# Side-chain swaps in a nanobody against a GGDEF domain-containing protein

The target was a bacterial GGDEF domain-containing protein.

Target sequence (possibly a single domain of it): MEFSNDGIRDSLTGLMAPSLFYESADRLRSWADRKGESLALIAIDAENCDADQLISVARGMTAELRGGDLLTRIGQQKFALLLLGDRSSAGHVIFRLENTIKPRLSFRSIELDQGESIASALNRLNI

Starting nanobody (numbered sequentially along the chain): EVQLVESGGRLVRTGGSLRLSCAASGFTSGIGNMGWFRQAPGKEREVVAAIAWEPGSTWHADSVKGRFTISRDNAKNTVYLQMNSLKPEDTAVYYCAALLVSSSGGEAKQYWGQGTQVTVSS

The predicted pose of the binder on its target:
Amino acid sequence: MEFSNDGIRDSLTGLMAPSLFYESADRLRSWADRKGESLALIAIDAENCDADQLISVARGMTAELRGGDLLTRIGQQKFALLLLGDRSSAGHVIFRLENTIKPRLSFRSIELDQGESIASALNRLNI
Amino acid sequence: EVQLVESGGRLVRTGGSLRLSCAASGFTSGIGNMGWFRQAPGKEREVVAAIAWEPGSTWHADSVKGRFTISRDNAKNTVYLQMNSLKPEDTAVYYCAALLVSSSGGEAKQYWGQGTQVTVSS
């Protein structure tokens, strides 16, 4: 299964490509830091999903997201989700995704430290 | 061994009230989130309510908002679901679930109880 994109959109899922995600995430982080808002990063592993299942997973997650949340496919079977909220907000999102998304997914999450770069946060999740 | 034990499910009349309990044990790390799901015959399981262990924020599905209230007793590692103004549509097996998250970004794990039957008669 190929992972490819045009730097704007993921060709398989239509989600924003990683480079656009990084740019958007940096802007959101800057805004959240100024407002004193928390951010949470969720790593989603869709191991053993085929292309049709990955499309379905992406669509299902998008339907559960708020307009400010950022979702990208960051690897062949991996997604990254940055949301406005703390660790408990991430927990509520994970609860809903577990119930909504048919393929079995694995979730890992962190809350960003104040002023933490997106790169640092992704590295803490090994993605 | 992580265990979640639901209790309190029974037969009640439309308009009645019922309180479910879920006791959690066997956790080696702290509980992150707990919640209630339900599954009616022939339907998919749906989330009903959830509570974060700290700071205690809650979430309720629109279908139960204003009628159901999730709460917790941290000393007993127990979560409650107070169900008021019950309708026949609330008839389902109710499952307790717990989501454990590592503070270091480890894999989140979700654990389930065996379920307790709630039946709302006309």
């Amino acid at each position: 299964m190929e992972f490819s994109n045009d730097g704007i959109r993921d060709s398989l899922t239509g989600l924003m490509a990683p480079s656009l995600f990084y740019e958007s995430a940096d802007r959101l982080r800057s805004w959240a830091d100024r407002k004193g808002e928390s951010l949470a990063l969720i790593a989603i592993d869709a191991e053993n999903c085929d292309a049709d299942q990955l499309i379905s997973v992406a669509r299902g997650m998008t339907a559960e997201l708020r307009g400010g949340d950022l979702l990208t496919r960051i690897g062949q079977q991996k997604f990254a989700l940055l949301l406005l909220g703390d660790r408990s907000s991430a927990g509520h999102v994970i609860f809903r995704l577990e119930n909504t998304i048919k393929p079995r997914l694995s979730f890992r999450s962190i809350e960003l430290d104040q002023g933490e770069s997106i790169a640092s946060a992704l590295n803490r999740l090994n993605i | 061994e992580v265990q979640l034990v639901e209790s309190g499910g029974r037969l009640v009349r439309t308009g009645g009230s019922l309180r479910l309990s879920c006791a959690a044990s066997g956790f080696t790390s702290g509980i992150g989130n707990m919640g209630w799901f339900r599954q009616a015959p022939g339907k998919e399981r749906e989330v009903v309510a959830a509570i974060a262990w700290e700071p205690g924020s809650t979430w309720h599905a629109d279908s139960v908002k204003g009628r159901f209230t999730i709460s917790r007793d941290n000393a007993k590692n127990t979560v409650y679901l107070q169900m008021n103004s019950l309708k026949p549509e609330d008839t389902a097996v109710y499952y307790c679930a717990a989501l454990l998250v590592s503070s270091s970004g480890g894999e989140a794990k979700q654990y389930w109880g065996q379920g307790t039957q709630v039946t709302v008669s006309s």

The structures and the effects of each swap were inferred from computational predictions, not measured.

## 1. Position 33

The first candidate had isoleucine in place of Asn33, a CDR1 residue that rested against Gly91 and Phe95 on a target helix. The swap was expected to enhance affinity greatly, and this candidate became the working design.

Ile33 kept those contacts and also reached target His92. Binder Val47 met target Phe95, binder Ala52 and Ser57 shifted from target Ser88 to His92, and binder Arg45 lost a backbone hydrogen bond to target Asn99. A glycine beside a phenylalanine offers a shallow, nonpolar surface, which probably suited a hydrocarbon side chain better than a polar amide.

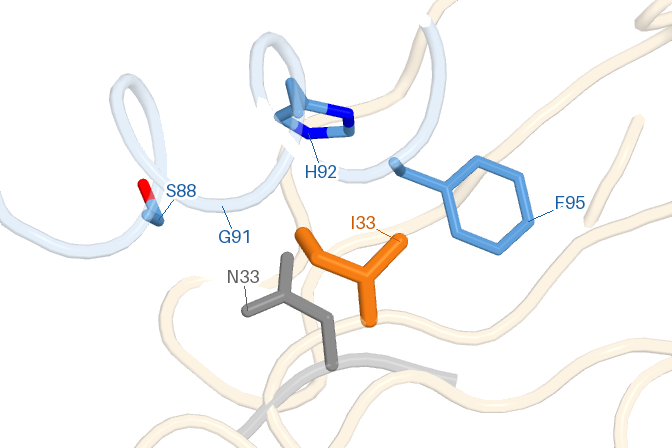
Isoleucine (orange) in place of binder Asn33 (gray), with target Ser88, Gly91, His92 and Phe95 in blue. These views use one predicted model apiece and draw its polar contacts as dashes; the description keeps to bonds found in a majority of the models.

## 2. Positions 51 and 99

This candidate combined proline in place of Ile51 in CDR2 with isoleucine in place of Leu99 in CDR3. Ile51 had grazed target His92, while Leu99 lay against target Gly91, Ile94 and Phe95. The pair was predicted to be strongly deleterious and was dropped.

Pro51 pressed against His92, and Ile99 traded Gly91 for target Glu98. Despite new contacts elsewhere, binder Val47 lost Phe95 and binder Ser57 lost its backbone hydrogen bond to His92. Either proline's restricted backbone or isoleucine's different branching could have shifted the fit.

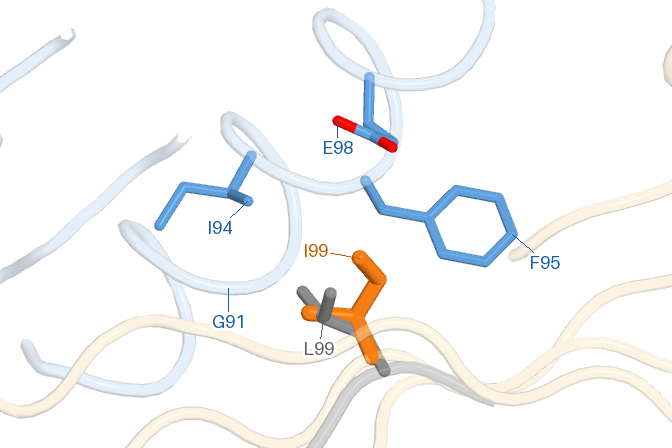
Isoleucine in place of binder Leu99, with target Gly91, Ile94, Phe95 and Glu98.

## 3. Position 52

Valine was tried in place of Ala52, a CDR2 residue in contact with target His92. A large reduction in affinity was expected, so the working design kept alanine. The complex could not be modelled reliably, though a branched side chain may have been too bulky so close to the target helix.

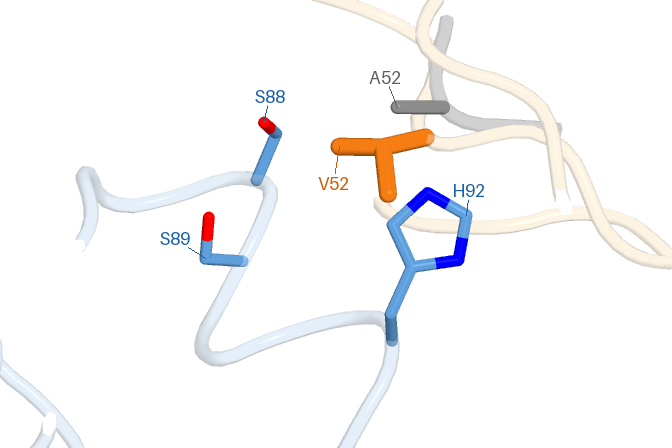
Valine in place of binder Ala52, overlaid on the working design's pose, with target Ser88, Ser89 and His92.

## 4. Position 105

In CDR3, serine was put in place of Gly105, which lightly touched target Arg108, Ser109, Ile110 and Leu125. The swap was predicted to be neutral and was not retained.

Ser105 only brushed Arg108 and Leu125. Gains elsewhere, including a backbone hydrogen bond between binder Gly106 and target Ser109, came with lost contacts at binder Ala52 and Glu107. The position apparently had room for a small side chain.

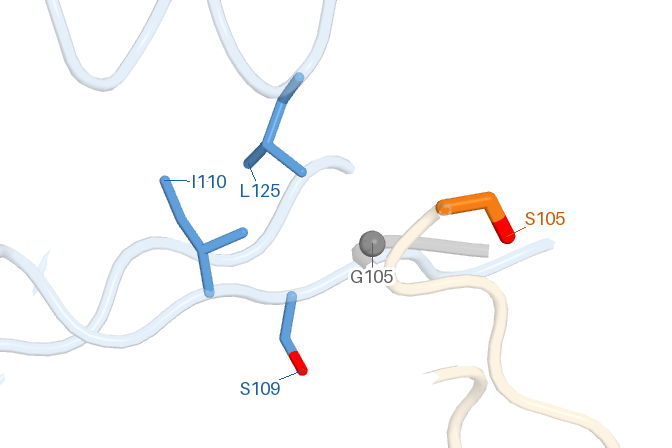
Serine in place of binder Gly105, with target Ser109, Ile110 and Leu125.

## 5. Positions 54 and 105

Isoleucine in place of Glu54 in CDR2 was paired with threonine in place of Gly105 in CDR3. Both original residues were peripheral, Glu54 near target Ser88 and Gly105 near the target strand around Ser109. Together the swaps were predicted to be very harmful, and the candidate was set aside. No dependable binding geometry emerged to show which was responsible.

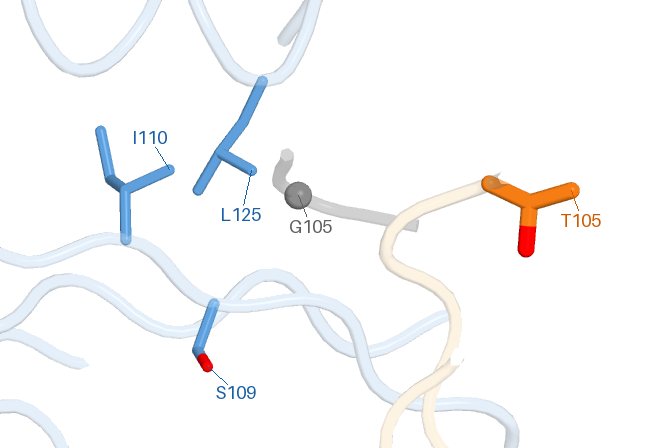
Threonine in place of binder Gly105, overlaid on the working design's pose, with target Ser109, Ile110 and Leu125.

## 6. Position 57

This candidate carried tyrosine in place of Ser57, a CDR2 residue with hydrogen bonds to target His92, including a backbone bond. The swap was expected to reduce affinity sharply, and serine stayed.

The nanobody's placement became uncertain. Tyrosine also has a hydroxyl group, but holds it at the far end of a large ring, so it probably could not reproduce serine's close approach to the histidine.

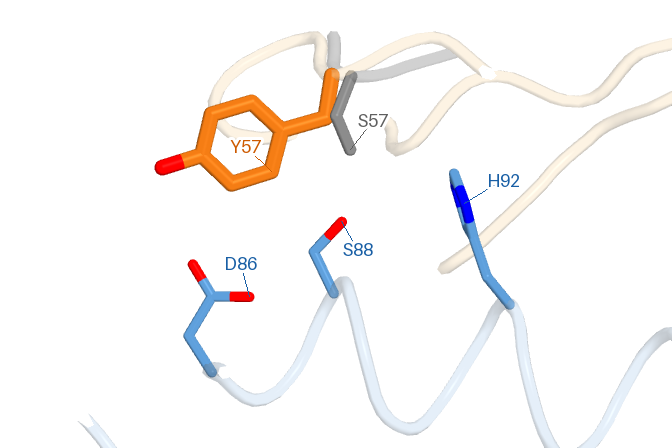
Tyrosine in place of binder Ser57, with target Asp86, Ser88 and His92.

## 7. Positions 52 and 107

Glycine in place of Ala52 in CDR2 came with aspartate in place of Glu107 in CDR3. The original residues touched target His92 and Ser106, respectively. The combination was predicted to be highly deleterious and was discarded.

Its contacts could not be assigned with confidence. Glycine may have loosened CDR2, or the shorter acid may have fitted poorly beside the target strand, but the two effects were not separated.

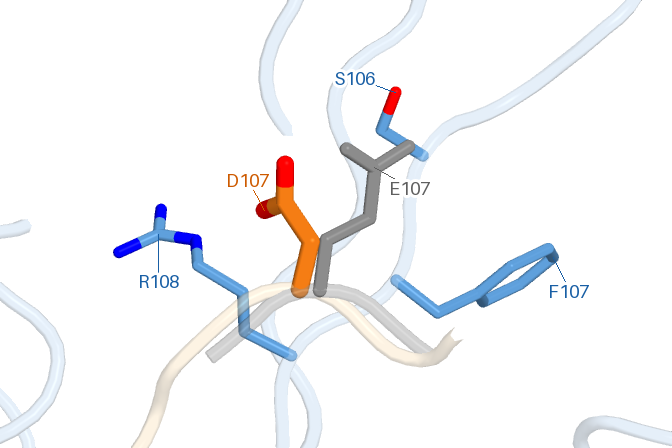
Aspartate in place of binder Glu107, with target Ser106, Phe107 and Arg108.

## 8. Position 105

Tyrosine was tried in place of binder Gly105, which skimmed target Leu125 and the strand from Arg108 to Ile110. Affinity was expected to fall steeply, leaving the working design unchanged.

Tyr105 made only glancing contact with Arg108 and Ser109, and binder Glu107 lost target Ser106. These small changes did not explain so large an effect. Since serine was tolerated, the ring's bulk may have disturbed the loop.

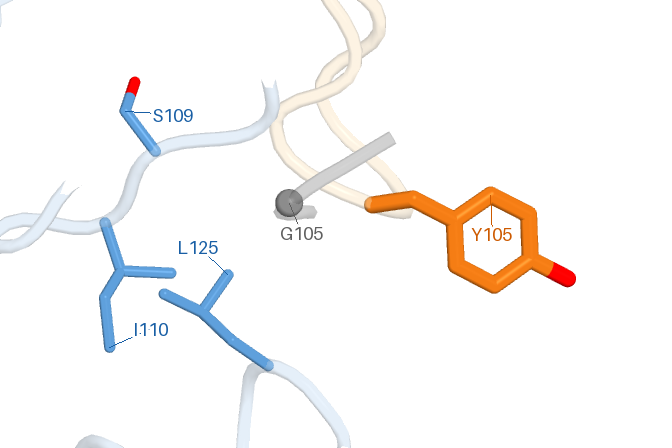
Tyrosine in place of binder Gly105, with target Ser109, Ile110 and Leu125.

## 9. Position 50

Lysine was introduced in place of Ala50, a CDR2 residue that sat against target Phe95. This was predicted to be severely harmful and was not kept. No reliable arrangement of the two proteins was obtained. A long, charged side chain probably found neither room nor enough water where a methyl group had met the aromatic ring.

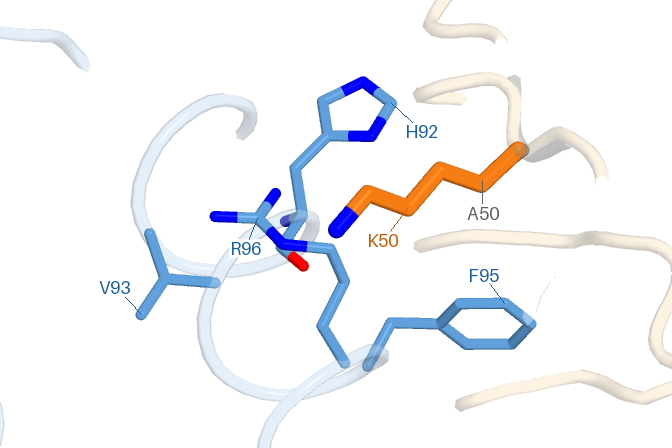
Lysine in place of binder Ala50, overlaid on the working design's pose, with target His92, Val93, Phe95 and Arg96.

## 10. Position 52

The next candidate had serine in place of binder Ala52, which leaned on target His92. The swap was predicted to be harmless but offered no advantage, so alanine remained.

Binder Ser52 and Ser57 each gained a hydrogen bond to target Ser88. Set beside the valine result, this suggested that a compact side chain mattered more here than polarity. New hydrogen bonds often yield little because they replace bonds to water.

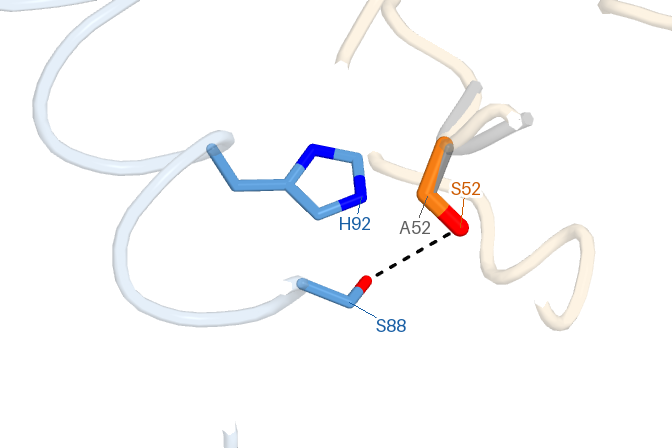
Serine in place of binder Ala52, with target Ser88 and His92.

## 11. Positions 53 and 105

Methionine in place of Trp53 in CDR2 was combined with threonine in place of Gly105 in CDR3. Trp53 had no consistent target contact, and Gly105 lay loosely beside the target strand and Leu125. The pair was predicted to be beneficial, and both swaps entered the working design.

Met53 likewise found no steady partner, and Thr105 only grazed target Arg108 and Leu125. Binder Arg45 now lay against target Asn99 and hydrogen-bonded to it, while binder Trp112 left that residue and binder Leu99 left target Phe95. The benefit may have been indirect and could not be assigned to either swap. Threonine's acceptance here did suggest that Ile54 had contributed to the outcome of candidate 5.

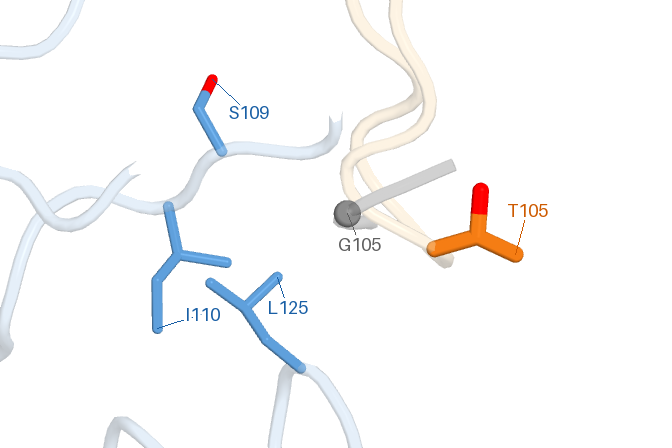
Threonine in place of binder Gly105, with target Ser109, Ile110 and Leu125.

## 12. Positions 52 and 98

This candidate had valine in place of Ala52 in CDR2 and aspartate in place of Ala98 in CDR3. Ala52 now only brushed target Ser88 and His92, and Ala98 just reached target Phe95. The swaps were expected to reduce affinity greatly, and neither was adopted.

The modelled complex was too uncertain to interpret. Valine had been unfavorable alone and may have sufficed, although a charge near Phe95 could have added to the cost.

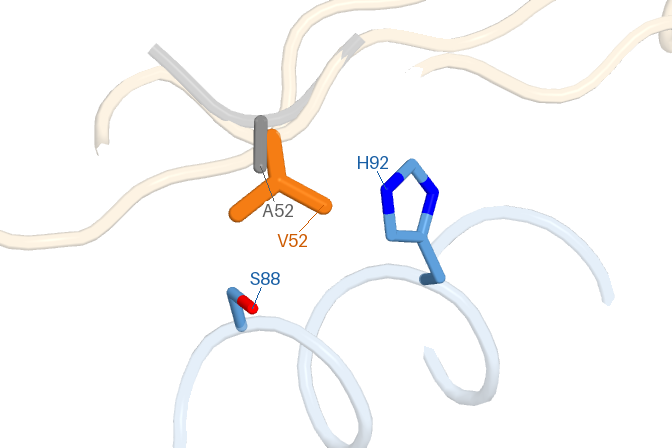
Valine in place of binder Ala52, overlaid on the working design's pose, with target Ser88 and His92.

## 13. Position 32

In CDR1, isoleucine was put in place of Gly32, which made no lasting contact with the target. The swap was predicted to be helpful and was carried into the working design.

Ile32 settled against target Arg87, with the other contacts unchanged. Arginine has a hydrocarbon stem beneath its charged tip, and covering that stem plausibly extended the nonpolar patch beside binder Ile33.

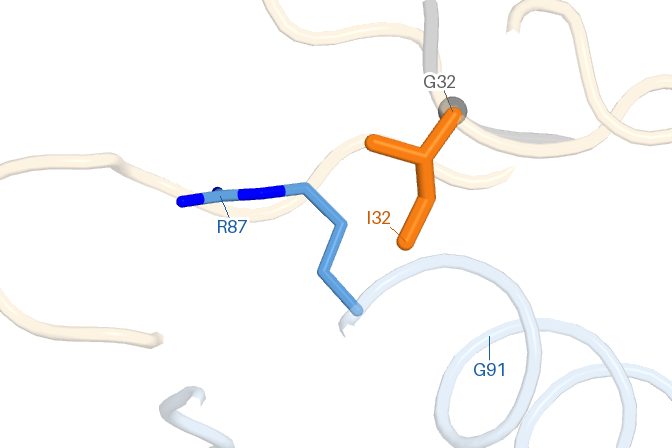
Isoleucine in place of binder Gly32, with target Arg87 and Gly91.

## 14. Position 51

Serine was tried in place of Ile51, the CDR2 residue in marginal contact with target His92. The predicted effect was neutral, and isoleucine was retained.

Ser51 touched His92 just as lightly. A large nonpolar side chain therefore seemed unnecessary for this interface, suggesting that candidate 2 had suffered from proline itself, from the swap at position 99, or from both.

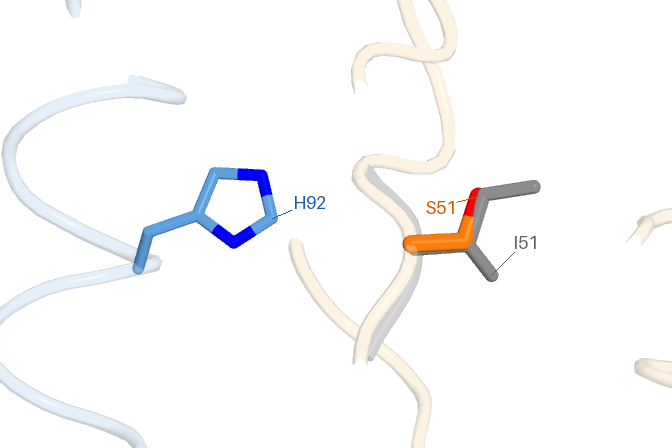
Serine in place of binder Ile51, with target His92.

## 15. Position 101

This candidate carried methionine in place of Val101, a CDR3 residue that just reached target Ser109. Affinity was expected to stay about the same, and the swap was not taken forward.

Met101 lay against target Arg87 and Ser109 and made a backbone hydrogen bond to Arg87. The added contacts brought no evident benefit, perhaps because ordering a flexible side chain offset them.

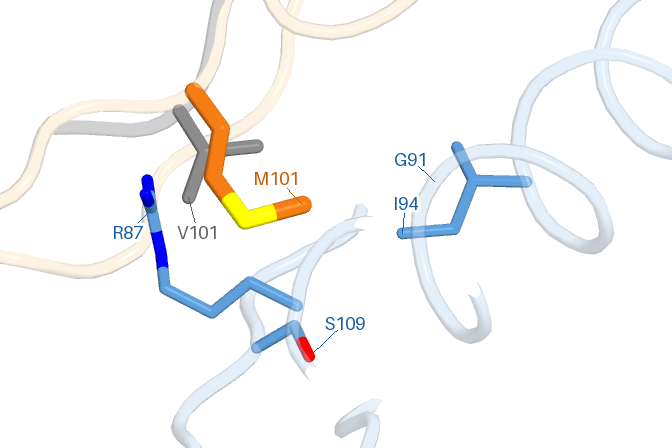
Methionine in place of binder Val101, with target Arg87, Gly91, Ile94 and Ser109.

## 16. Position 107

Alanine was put in place of Glu107 in CDR3, which by then only skirted target Phe107 and Arg108. The swap was predicted to be neither helpful nor harmful, so the working design kept glutamate.

Binder Ala107 had the same faint contacts, implying that the acidic group contributed little. The result for candidate 7 thus more likely reflected glycine at position 52 or an effect specific to aspartate.

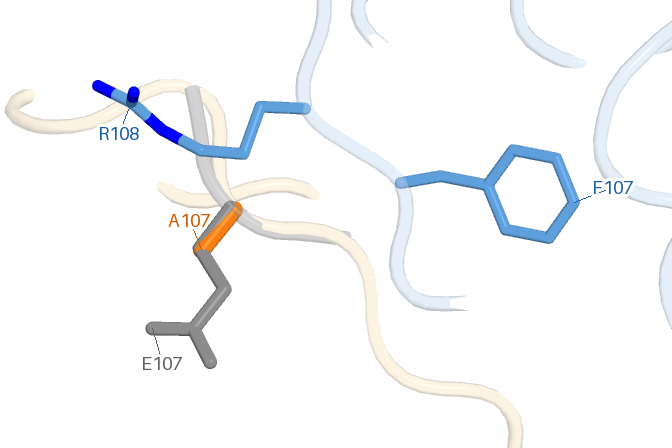
Alanine in place of binder Glu107, with target Phe107 and Arg108.

## 17. Positions 57 and 99

Glycine in place of Ser57 in CDR2 accompanied aspartate in place of Leu99 in CDR3. Ser57 hydrogen-bonded to target His92, and Leu99 covered target Gly91 and Ile94. Predicted to be strongly deleterious, the pair was not retained.

Gly57 kept only the backbone bond to His92. Asp99 left Gly91 and Ile94, met target Phe95 and sat close to the negative charge of target Glu98. Repulsion and lost nonpolar contact were likely costs, though the missing serine hydroxyl may also have mattered.

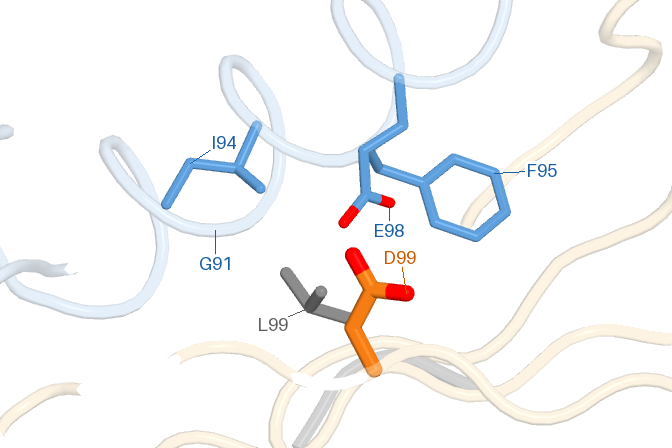
Aspartate in place of binder Leu99, with target Gly91, Ile94, Phe95 and Glu98.

## The final design and what the target favored

Candidate 13 ranked best overall. It differed from the start by Ile32, Ile33, Met53 and Thr105, which together were expected to enhance affinity greatly, and its interface was modelled with confidence.

Final sequence: EVQLVESGGRLVRTGGSLRLSCAASGFTSGIIIMGWFRQAPGKEREVVAAIAMEPGSTWHADSVKGRFTISRDNAKNTVYLQMNSLKPEDTAVYYCAALLVSSSTGEAKQYWGQGTQVTVSS

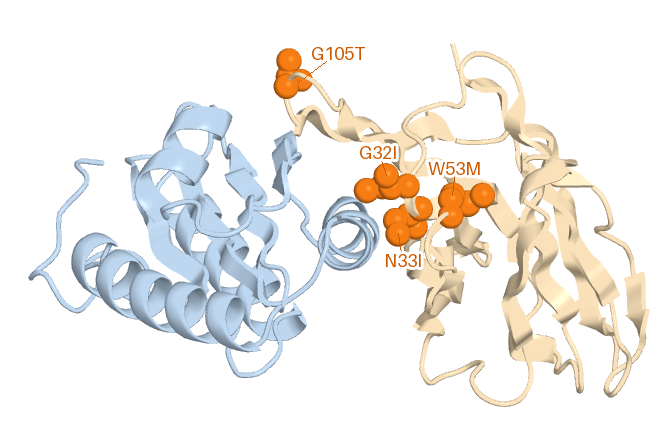
The whole final complex, with the target in pale blue, the binder in pale orange and side chains that differ from the start as orange spheres.

The predictions favored a nonpolar pocket around target Phe95, formed by binder Ile33, Phe37, Val47, Ala50 and Ala97 and bordered by Gln110. Hydrophobic binder residues extended this surface along the helix, with Leu99 on target Gly91 and Ile94, Ile32 on target Arg87, and Trp59 on target Arg96.

Polar contacts surrounded that core. Binder Ser57 hydrogen-bonded to target His92 and binder Arg45 to target Asn99, while binder Glu44 formed a salt bridge with target Lys102. In CDR3, Gly106 and Ala108 paired backbone to backbone with target Ser109 and Phe107.

On the binder, the predictions favored small residues at position 50 (alanine), 52 (alanine or serine), 57 (serine) and 105 (glycine, serine or threonine), whereas positions 51, 101 and 107 allowed some variation. They argued against branching at 52, aromatic bulk at 57 or 105, and charged side chains near target Phe95, most directly lysine at binder position 50.